Biochemist: The target is a DUF86 domain-containing protein from Actinomycetes.

Target sequence: MSRSVSDRLRDILDAIDRCLAYQESMLSTDAALAGMAQDAVLRNIGVIGEAVNHLPADLAGRHPEIDWAAIVGMRNIVVHEYFRVEAATLADVLDTDLR

Starting minibinder: SKEEEIEKWEKELDKIDDDGFSQPKKIFKIMLKIYLLLQDLEDDLEEEAAATEDAEEKEELKEEISLIEEIKDKIFEFLSSAYKKILKILKEEQ

This is the structural model for those sequences.
Amino acid sequence: MSRSVSDRLRDILDAIDRCLAYQESMLSTDAALAGMAQDAVLRNIGVIGEAVNHLPADLAGRHPEIDWAAIVGMRNIVVHEYFRVEAATLADVLDTDLR
Amino acid sequence: SKEEEIEKWEKELDKIDDDGFSQPKKIFKIMLKIYLLLQDLEDDLEEEAAATEDAEEKEELKEEISLIEEIKDKIFEFLSSAYKKILKILKEEQ
């Protein structure tokens, strides 16, 4: 039927090990390398989120502050943050222009 | 506790007003939420293990708890290293 809790926890462990491997590059001064490493970490956070989503069903309900769908789709989290920054920037420009 | 240290690091990182750290800060916050959730799960499993009379079931719960502890330790390592590196970069830039 479904995979065991231990199997899901091992998936999480494997994913965090990959995040540790990319961590140094995530903060590289080489923007292309940093971006690639950040994407790799975010993808593995999505793997963690998928595994957590299959843990005992009441766990997610006890953590409504965590958007598990967004964590699973890490690229969508990046888009959400971009839109928030864009909206704040537009508000600032309009406010400045009206002075 | 490790919890308190991570939360202290998050507060310090939130003070940084630098777009270059936007993604690393977001990653940090997500990892912290995962850490706290796994701690909650660990607490539940410890209660269940204490209440369980079946030796085989109790052993399975203990294995799950051990895996969670390992995961939490690695998340702590990730967050500690990220925090220290961000501070080092900021010090060198300023």

Structural biologist: All structures and binding outcomes here are computed, not measured.

Biochemist: Binder Leu37 rests against target Val52, Leu59, His63, Ile66 and Trp68. Does L37A make a weaker binder?

Structural biologist: Not weaker, just about equivalent in the prediction. The binder repositions, with Ala37 meeting target Met74, and new contacts elsewhere may compensate. The starting design remains our reference, which only an improvement replaces.

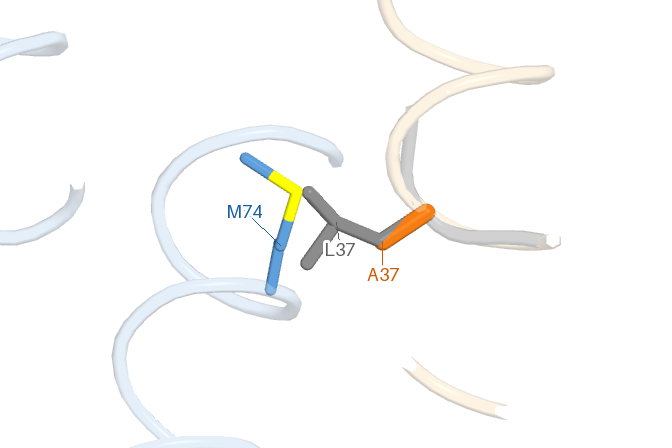
L37A with target Met74, old binder overlaid on the new pose; old side chains are gray, new ones orange and target residues blue. These views use one predicted model apiece and draw its polar contacts as dashes; the text follows the consensus of the predictions, so the two can differ.

Biochemist: Binder Pro24 touches target Leu27. Lys74 lies along target Leu13, Ile16 and Leu20 and pairs with Asp17, while Phe78 covers target Cys19, Leu20, Gln23 and Met26. How would P24T, K74I and F78L change engagement?

Structural biologist: They weaken predicted engagement. Thr24 loses its contact, Ile74 cannot form the salt bridge, and Leu78 gives up Met26 and a backbone hydrogen bond to Gln23. Any of these could contribute.

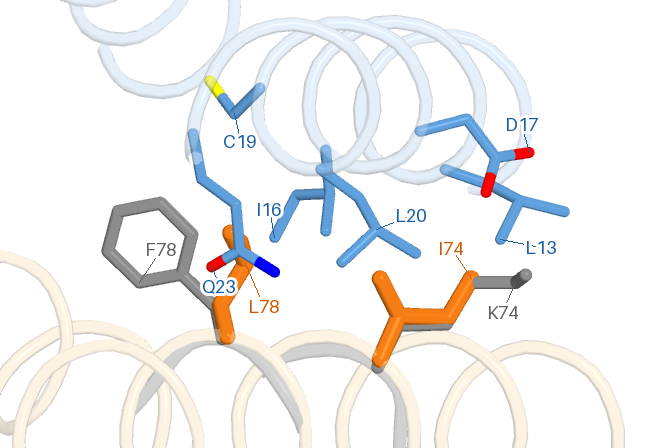
F78L and K74I, overlaid, with target Leu13, Ile16, Asp17, Cys19, Leu20 and Gln23.

Biochemist: Binder Ile75 touches target Ile16, and Glu77 touches target Leu20. Do I75V, E77M and F78G, which removes that ring, tighten or loosen the complex?

Structural biologist: They loosen the modelled complex greatly. Val75 keeps Ile16, but Met77 and Gly78 find no lasting partner, and the binder moves. Glycine leaves the ring's space empty and favors helices poorly, making it my main suspect.

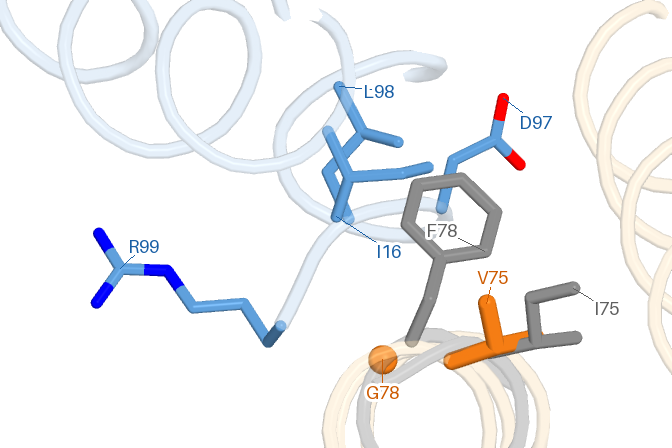
F78G and I75V, overlaid, with target Ile16, Asp97, Leu98 and Arg99.

Biochemist: Binder Lys33 leans on target Ile66. I wonder whether K33G weakens binding.

Structural biologist: It is predicted to bind more strongly, in fact, and becomes the reference. Gly33 only grazes target His63, Glu65 and Ile66, while binder Glu64 gains a hydrogen bond to target Ser6. Removing a long side chain may let the helices settle, though the contacts don't establish that.

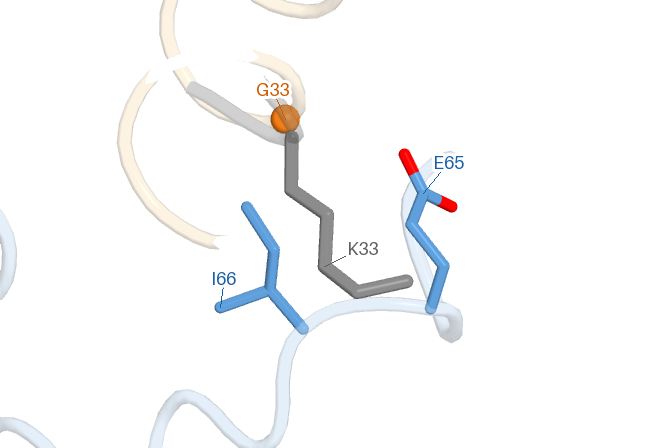
K33G with target Glu65 and Ile66.

Biochemist: Binder Ile71 nestles among target Leu9, Ile12 and Leu13. What does I71D do to engagement?

Structural biologist: It weakens predicted engagement drastically, leaving no reliable placement for the binder. Aspartate would probably bury a charge among hydrocarbon side chains that cannot replace its surrounding water.

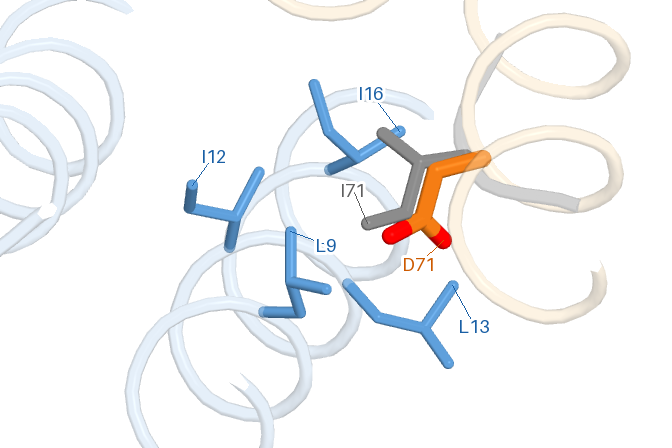
I71D laid onto the earlier pose, with target Leu9, Ile12, Leu13 and Ile16.

Biochemist: Does E77M alone, replacing the glutamate beside target Leu20, tighten or loosen the complex?

Structural biologist: Neither; the modelled complex holds about as well. Met77 just brushes target Leu20 and Gln23. This suggests that the earlier large loss came from F78G or I75V.

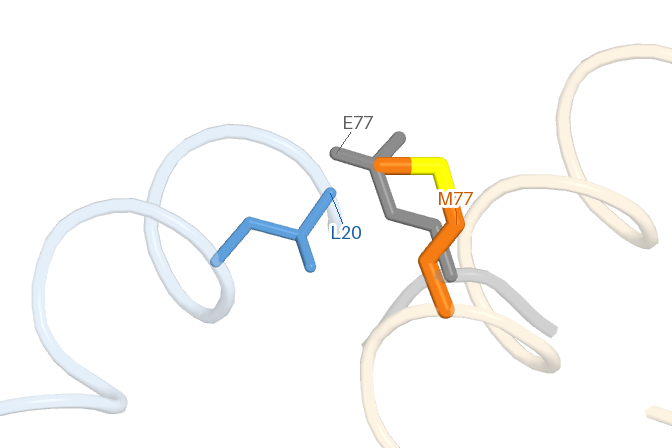
E77M with target Leu20.

Biochemist: Binder Gly20 has no regular partner, Ile30 touches target Ile45 and Ile71, and Lys74 pairs with target Asp17. Do G20Y, I30V and K74H weaken binding?

Structural biologist: No, predicted binding is comparable. Tyr20 hydrogen-bonds to the backbone of target Leu27, Val30 keeps both isoleucines, and His74 hydrogen-bonds to Asp17. Preserving a polar partner for that aspartate may help.

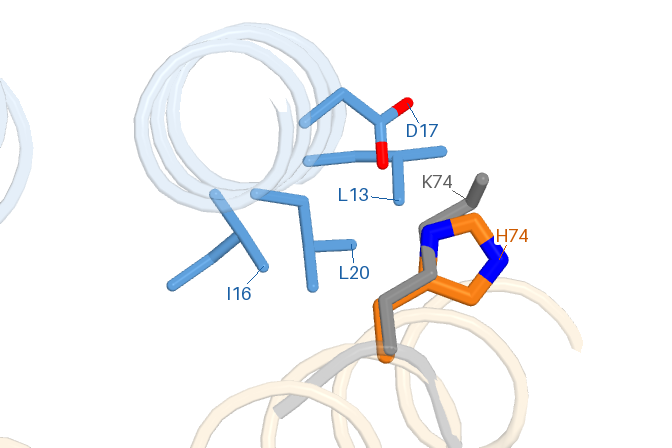
K74H with target Leu13, Ile16, Asp17 and Leu20.

Biochemist: Binder Phe21 touches target Leu27, Leu37 sits by target His63 and its hydrophobic neighbors, and Lys74 has its salt bridge. How would F21N, L37Y and K74S affect engagement?

Structural biologist: Predicted engagement falls. Asn21 lets go of Leu27, Tyr37 loses His63, and Ser74 reaches only target Ile16. Both weaker variants at position 74 abandon Asp17, though other mutations accompany each.

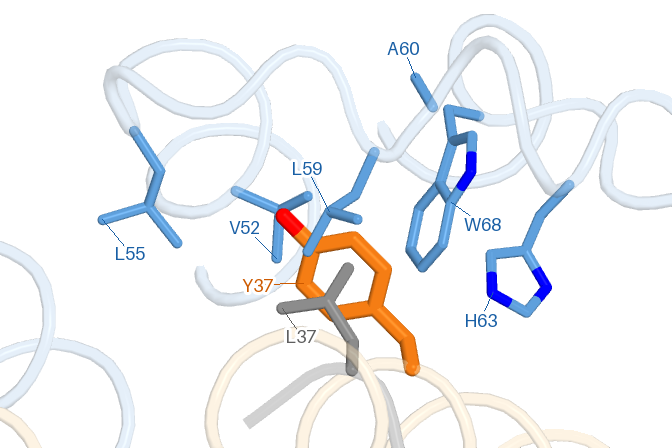
L37Y with target Val52, Leu55, Leu59, Ala60, His63 and Trp68.

Biochemist: Binder Ser22 makes no lasting contact. Is the complex tighter or looser with S22N?

Structural biologist: Neither, in the model. Asn22 also stays free of the target, so this polar exchange probably has little to act on.

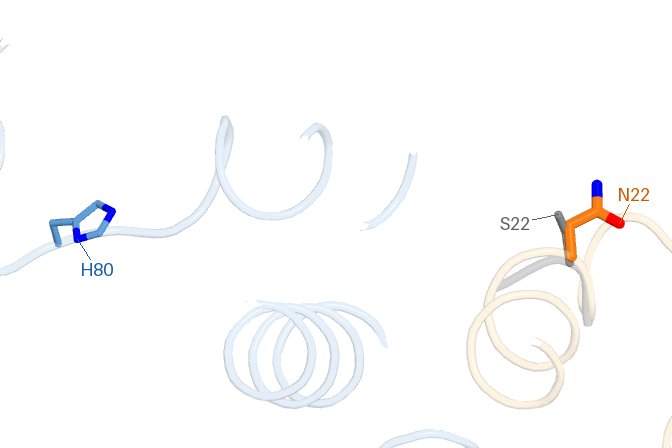
S22N with target His80.

Biochemist: Binder Ile30 meets target Ile45 and Ile71, Glu60 hydrogen-bonds to the backbone of target Arg3, and Leu79 skims target Gln23. Do I30Q, E60S and L79F make a weaker binder?

Structural biologist: Yes, a weaker one by prediction. Ser60 and Phe79 have no persistent contacts. Gln30 keeps both isoleucines, but its amide may suit them less than valine did. Losing Arg3 could also matter.

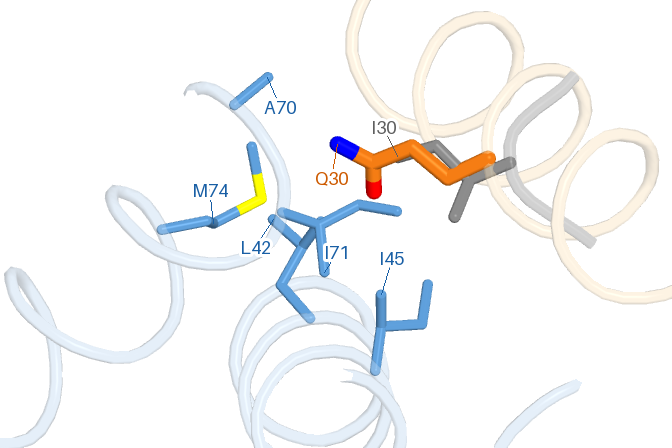
I30Q with target Leu42, Ile45, Ala70, Ile71 and Met74.

Biochemist: Binder Ile27 fits among target Met26, Gln38, Val41, Leu42 and Ile45. How would I27M change engagement?

Structural biologist: Predicted engagement is essentially unchanged. The binder shifts, and Met27 retains only Ile45. Binder Phe78 picks up Val41, perhaps offsetting some of the loss.

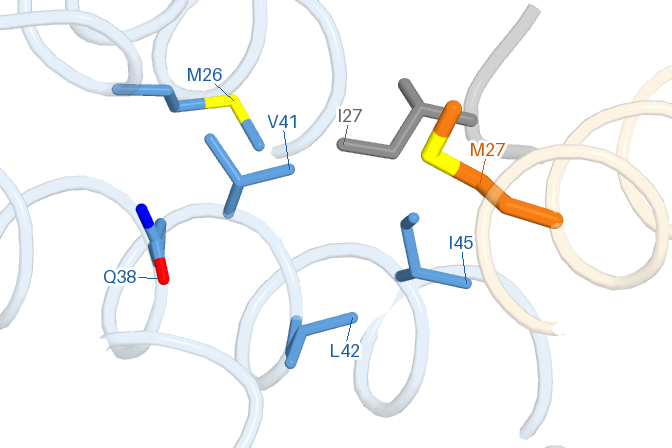
I27M with target Met26, Gln38, Val41, Leu42 and Ile45.

Biochemist: Binder Glu64 pairs with target Arg3, hydrogen-bonds to Ser6 and touches Val5 and Leu9. Binder Leu67 meets target Leu9 and Arg10, and Leu79 grazes target Gln23. Do E64F, L67M and L79R tighten or loosen things?

Structural biologist: The modelled complex is much looser. Met67 keeps its partners and Arg79 has none. Phe64 lies against target Ser2, Val5, Ser6 and Leu9, but cannot supply glutamate's polar bonds, a plausible cost.

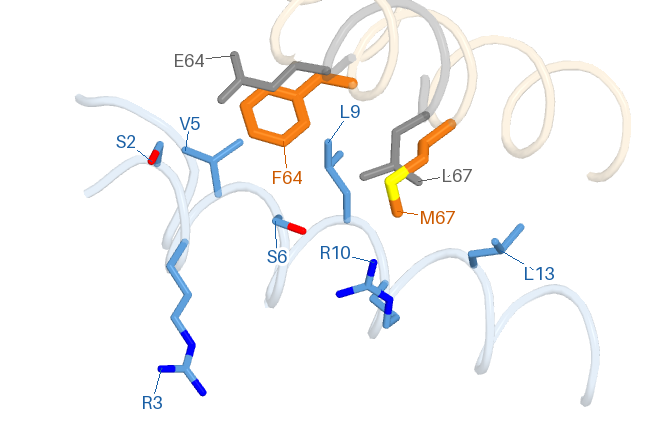
E64F and L67M with target Ser2, Arg3, Val5, Ser6, Leu9, Arg10 and Leu13.

Biochemist: Binder Ile34 touches target Ile48, Asp40 hydrogen-bonds to target His63, and Glu64 bonds to target Arg3 and Ser6. Would I34V, D40E and E64I weaken binding?

Structural biologist: Yes, predicted binding is far weaker, and the binder sits differently. Val34 keeps Ile48, Glu40 loses His63, and Ile64 touches only target Val5. Polar bonds disappear at separate sites, so either could be responsible.

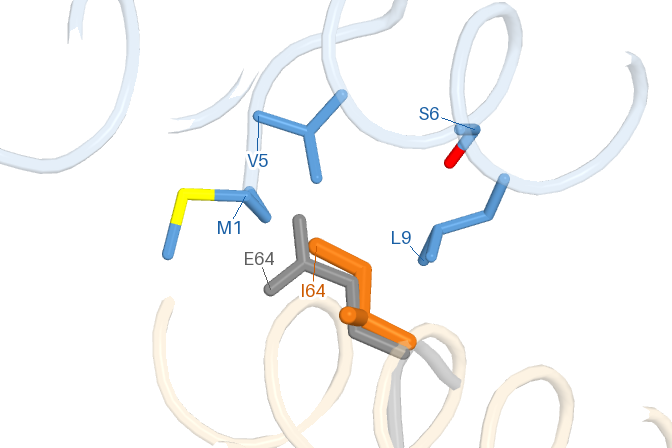
E64I, overlaid, with target Met1, Val5, Ser6 and Leu9.

Biochemist: Binder Phe21 touches target Leu27, Glu77 touches target Leu20, and Phe78 spans target Cys19, Leu20, Gln23 and Met26. What happens to engagement with F21K, E77Q and F78W?

Structural biologist: It weakens in the prediction. Gln77 and Trp78 keep those partners, and Trp78 adds a hydrogen bond to the Cys19 backbone. However, Lys21 leaves Leu27, and binder Lys85 loses its salt bridge to target Glu24. The larger ring may disturb its neighbors, or Phe21 may be missed.

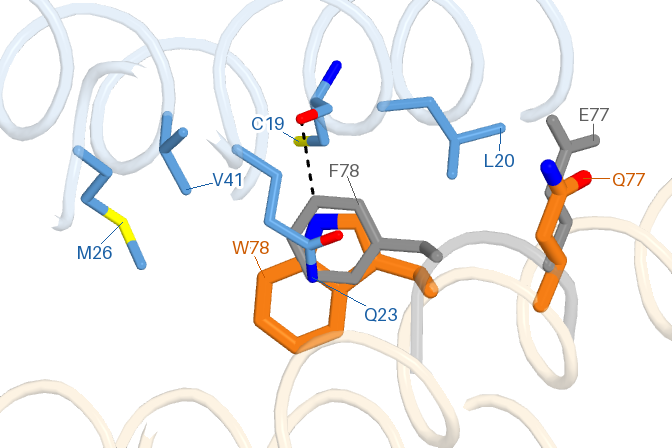
F78W and E77Q with target Cys19, Leu20, Gln23, Met26 and Val41.

Biochemist: Binder Asp19 has no stable partner, Leu36 brushes target His63, and Ile86 touches target Leu27. Do D19N, L36I and I86T tighten or loosen the complex?

Structural biologist: Neither, as modelled. Asn19 stays free, Ile36 settles against His63, and Thr86 releases Leu27. The Lys85 salt bridge disappears here too, so it seems dispensable.

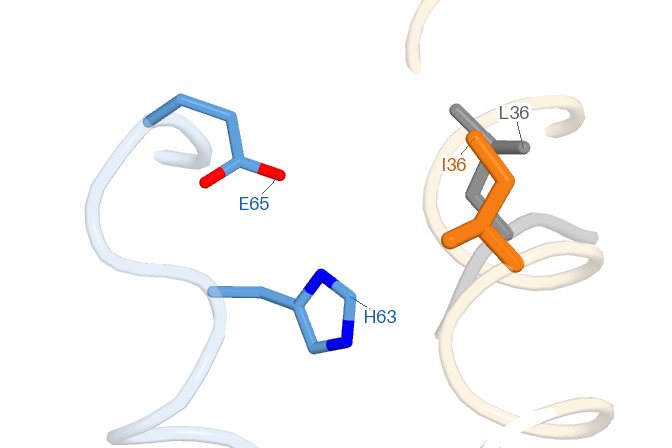
L36I with target His63 and Glu65.

Biochemist: Binder Leu37 occupies the patch around target Val52, Asp44 pairs with target Arg62, and Glu48 grazes target Arg3. Is binding weaker with L37Q, D44E and E48Y?

Structural biologist: No, the prediction is about level. The binder relocates, with Gln37 only skimming Val52 and Glu44 unpaired, while Tyr48 meets target His63 and Ile66. As with L37A, another arrangement may compensate.

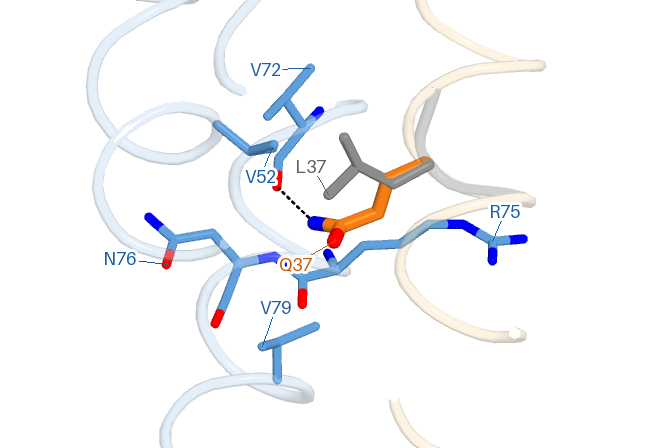
L37Q, overlaid, with target Val52, Val72, Arg75, Asn76 and Val79.

Biochemist: Binder Ser81 hydrogen-bonds to target Gln23, while Asp19 and Glu48 have little or no contact. How would D19I, E48P and S81L alter engagement?

Structural biologist: They leave predicted engagement much the same. Ile19 and Pro48 stay off the target, and Leu81 rests against Gln23, perhaps making up for the hydrogen bond. Proline can disrupt a helix, but no net cost shows here.

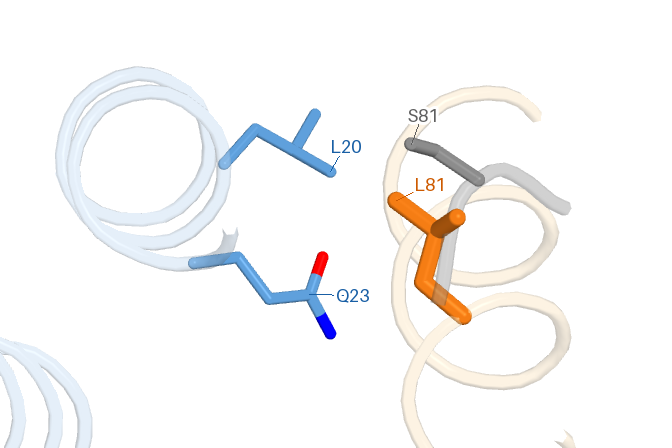
S81L with target Leu20 and Gln23.

Biochemist: Binder Leu36 skims target His63, Glu64 bonds to target Arg3 and Ser6, and Leu67 meets target Leu9 and Arg10. Tighter or looser with L36I, E64Y and L67F?

Structural biologist: Far looser, in the model. Ile36 has no contact, Phe67 keeps its partners, and Tyr64 touches target Met1 and Leu9 without the polar bonds. Every bulky, uncharged replacement for Glu64 accompanies a large loss, which implicates that position, although none comes alone.

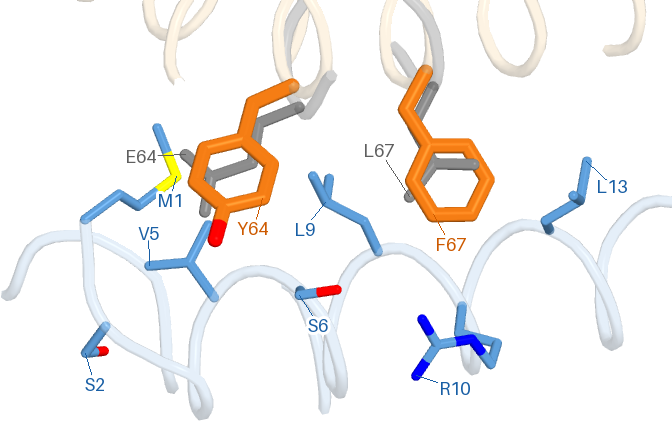
E64Y and L67F with target Met1, Ser2, Val5, Ser6, Leu9, Arg10 and Leu13.

Biochemist: Binder Leu41 touches target Leu55, Pro56 and Leu59, Glu69 has no regular partner, and Glu70 lies against target Leu13. Do L41F, E69K and E70R weaken binding?

Structural biologist: No, they strengthen predicted binding and give a new reference. Phe41 keeps its partners and also reaches target Val5 and Leu9, while Lys69 stays free and Arg70 keeps Leu13. The ring plausibly fills the space between hydrophobic patches, but the charge reversals may contribute. Binder Glu64 loses its Ser6 hydrogen bond, so that bond seems inessential.

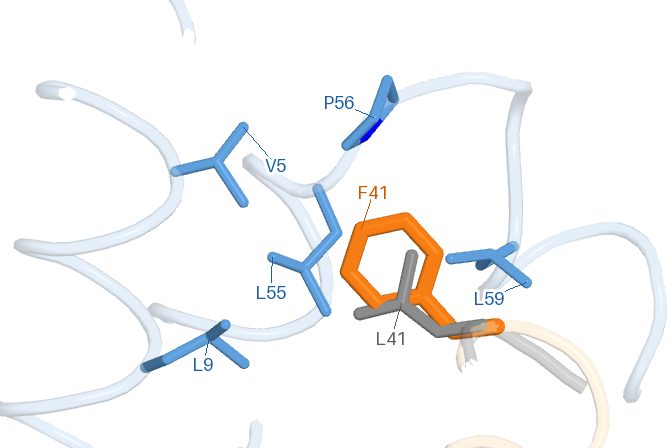
L41F with target Val5, Leu9, Leu55, Pro56 and Leu59.

Biochemist: Which design comes out best overall?

Structural biologist: The one carrying K33G, L41F, E69K and E70R, which has a confidently modelled interface and is predicted to bind better than the start.

Final sequence: SKEEEIEKWEKELDKIDDDGFSQPKKIFKIMLGIYLLLQDFEDDLEEEAAATEDAEEKEELKEEISLIKRIKDKIFEFLSSAYKKILKILKEEQ

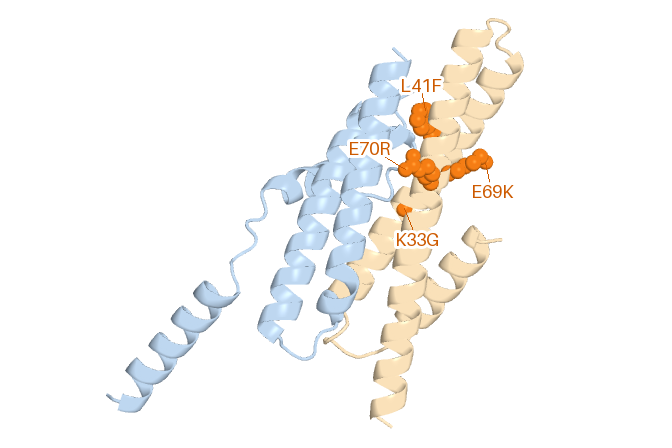
The final complex, target pale blue and binder pale orange, with side chains that differ from the start as orange spheres.

Biochemist: What does this target want from a binder?

Structural biologist: The predictions favor hydrophobic side chains along the binder's second and third helices. The clearest case is Ile71, against target Leu9, Ile12 and Leu13. They also favor Phe78 near target Cys19 and Met26, Phe41 between target Val5 and Leu59, and probably Phe21 beside target Leu27. Binder positions 27, 30, 31, 34, 67 and 75 extend that nonpolar surface, while Leu37 can be exchanged if the binder repositions.

Around this core, the predictions favor keeping binder Glu64 near the start of the target chain, a side chain at 74 that can bond to target Asp17, and glycine over lysine at 33. They argue against a charge at 71, hydrophobic bulk at 64 and removing the ring at 78. Only the lessons at 33 and 71 among these come from single mutations, so the rest are less certain.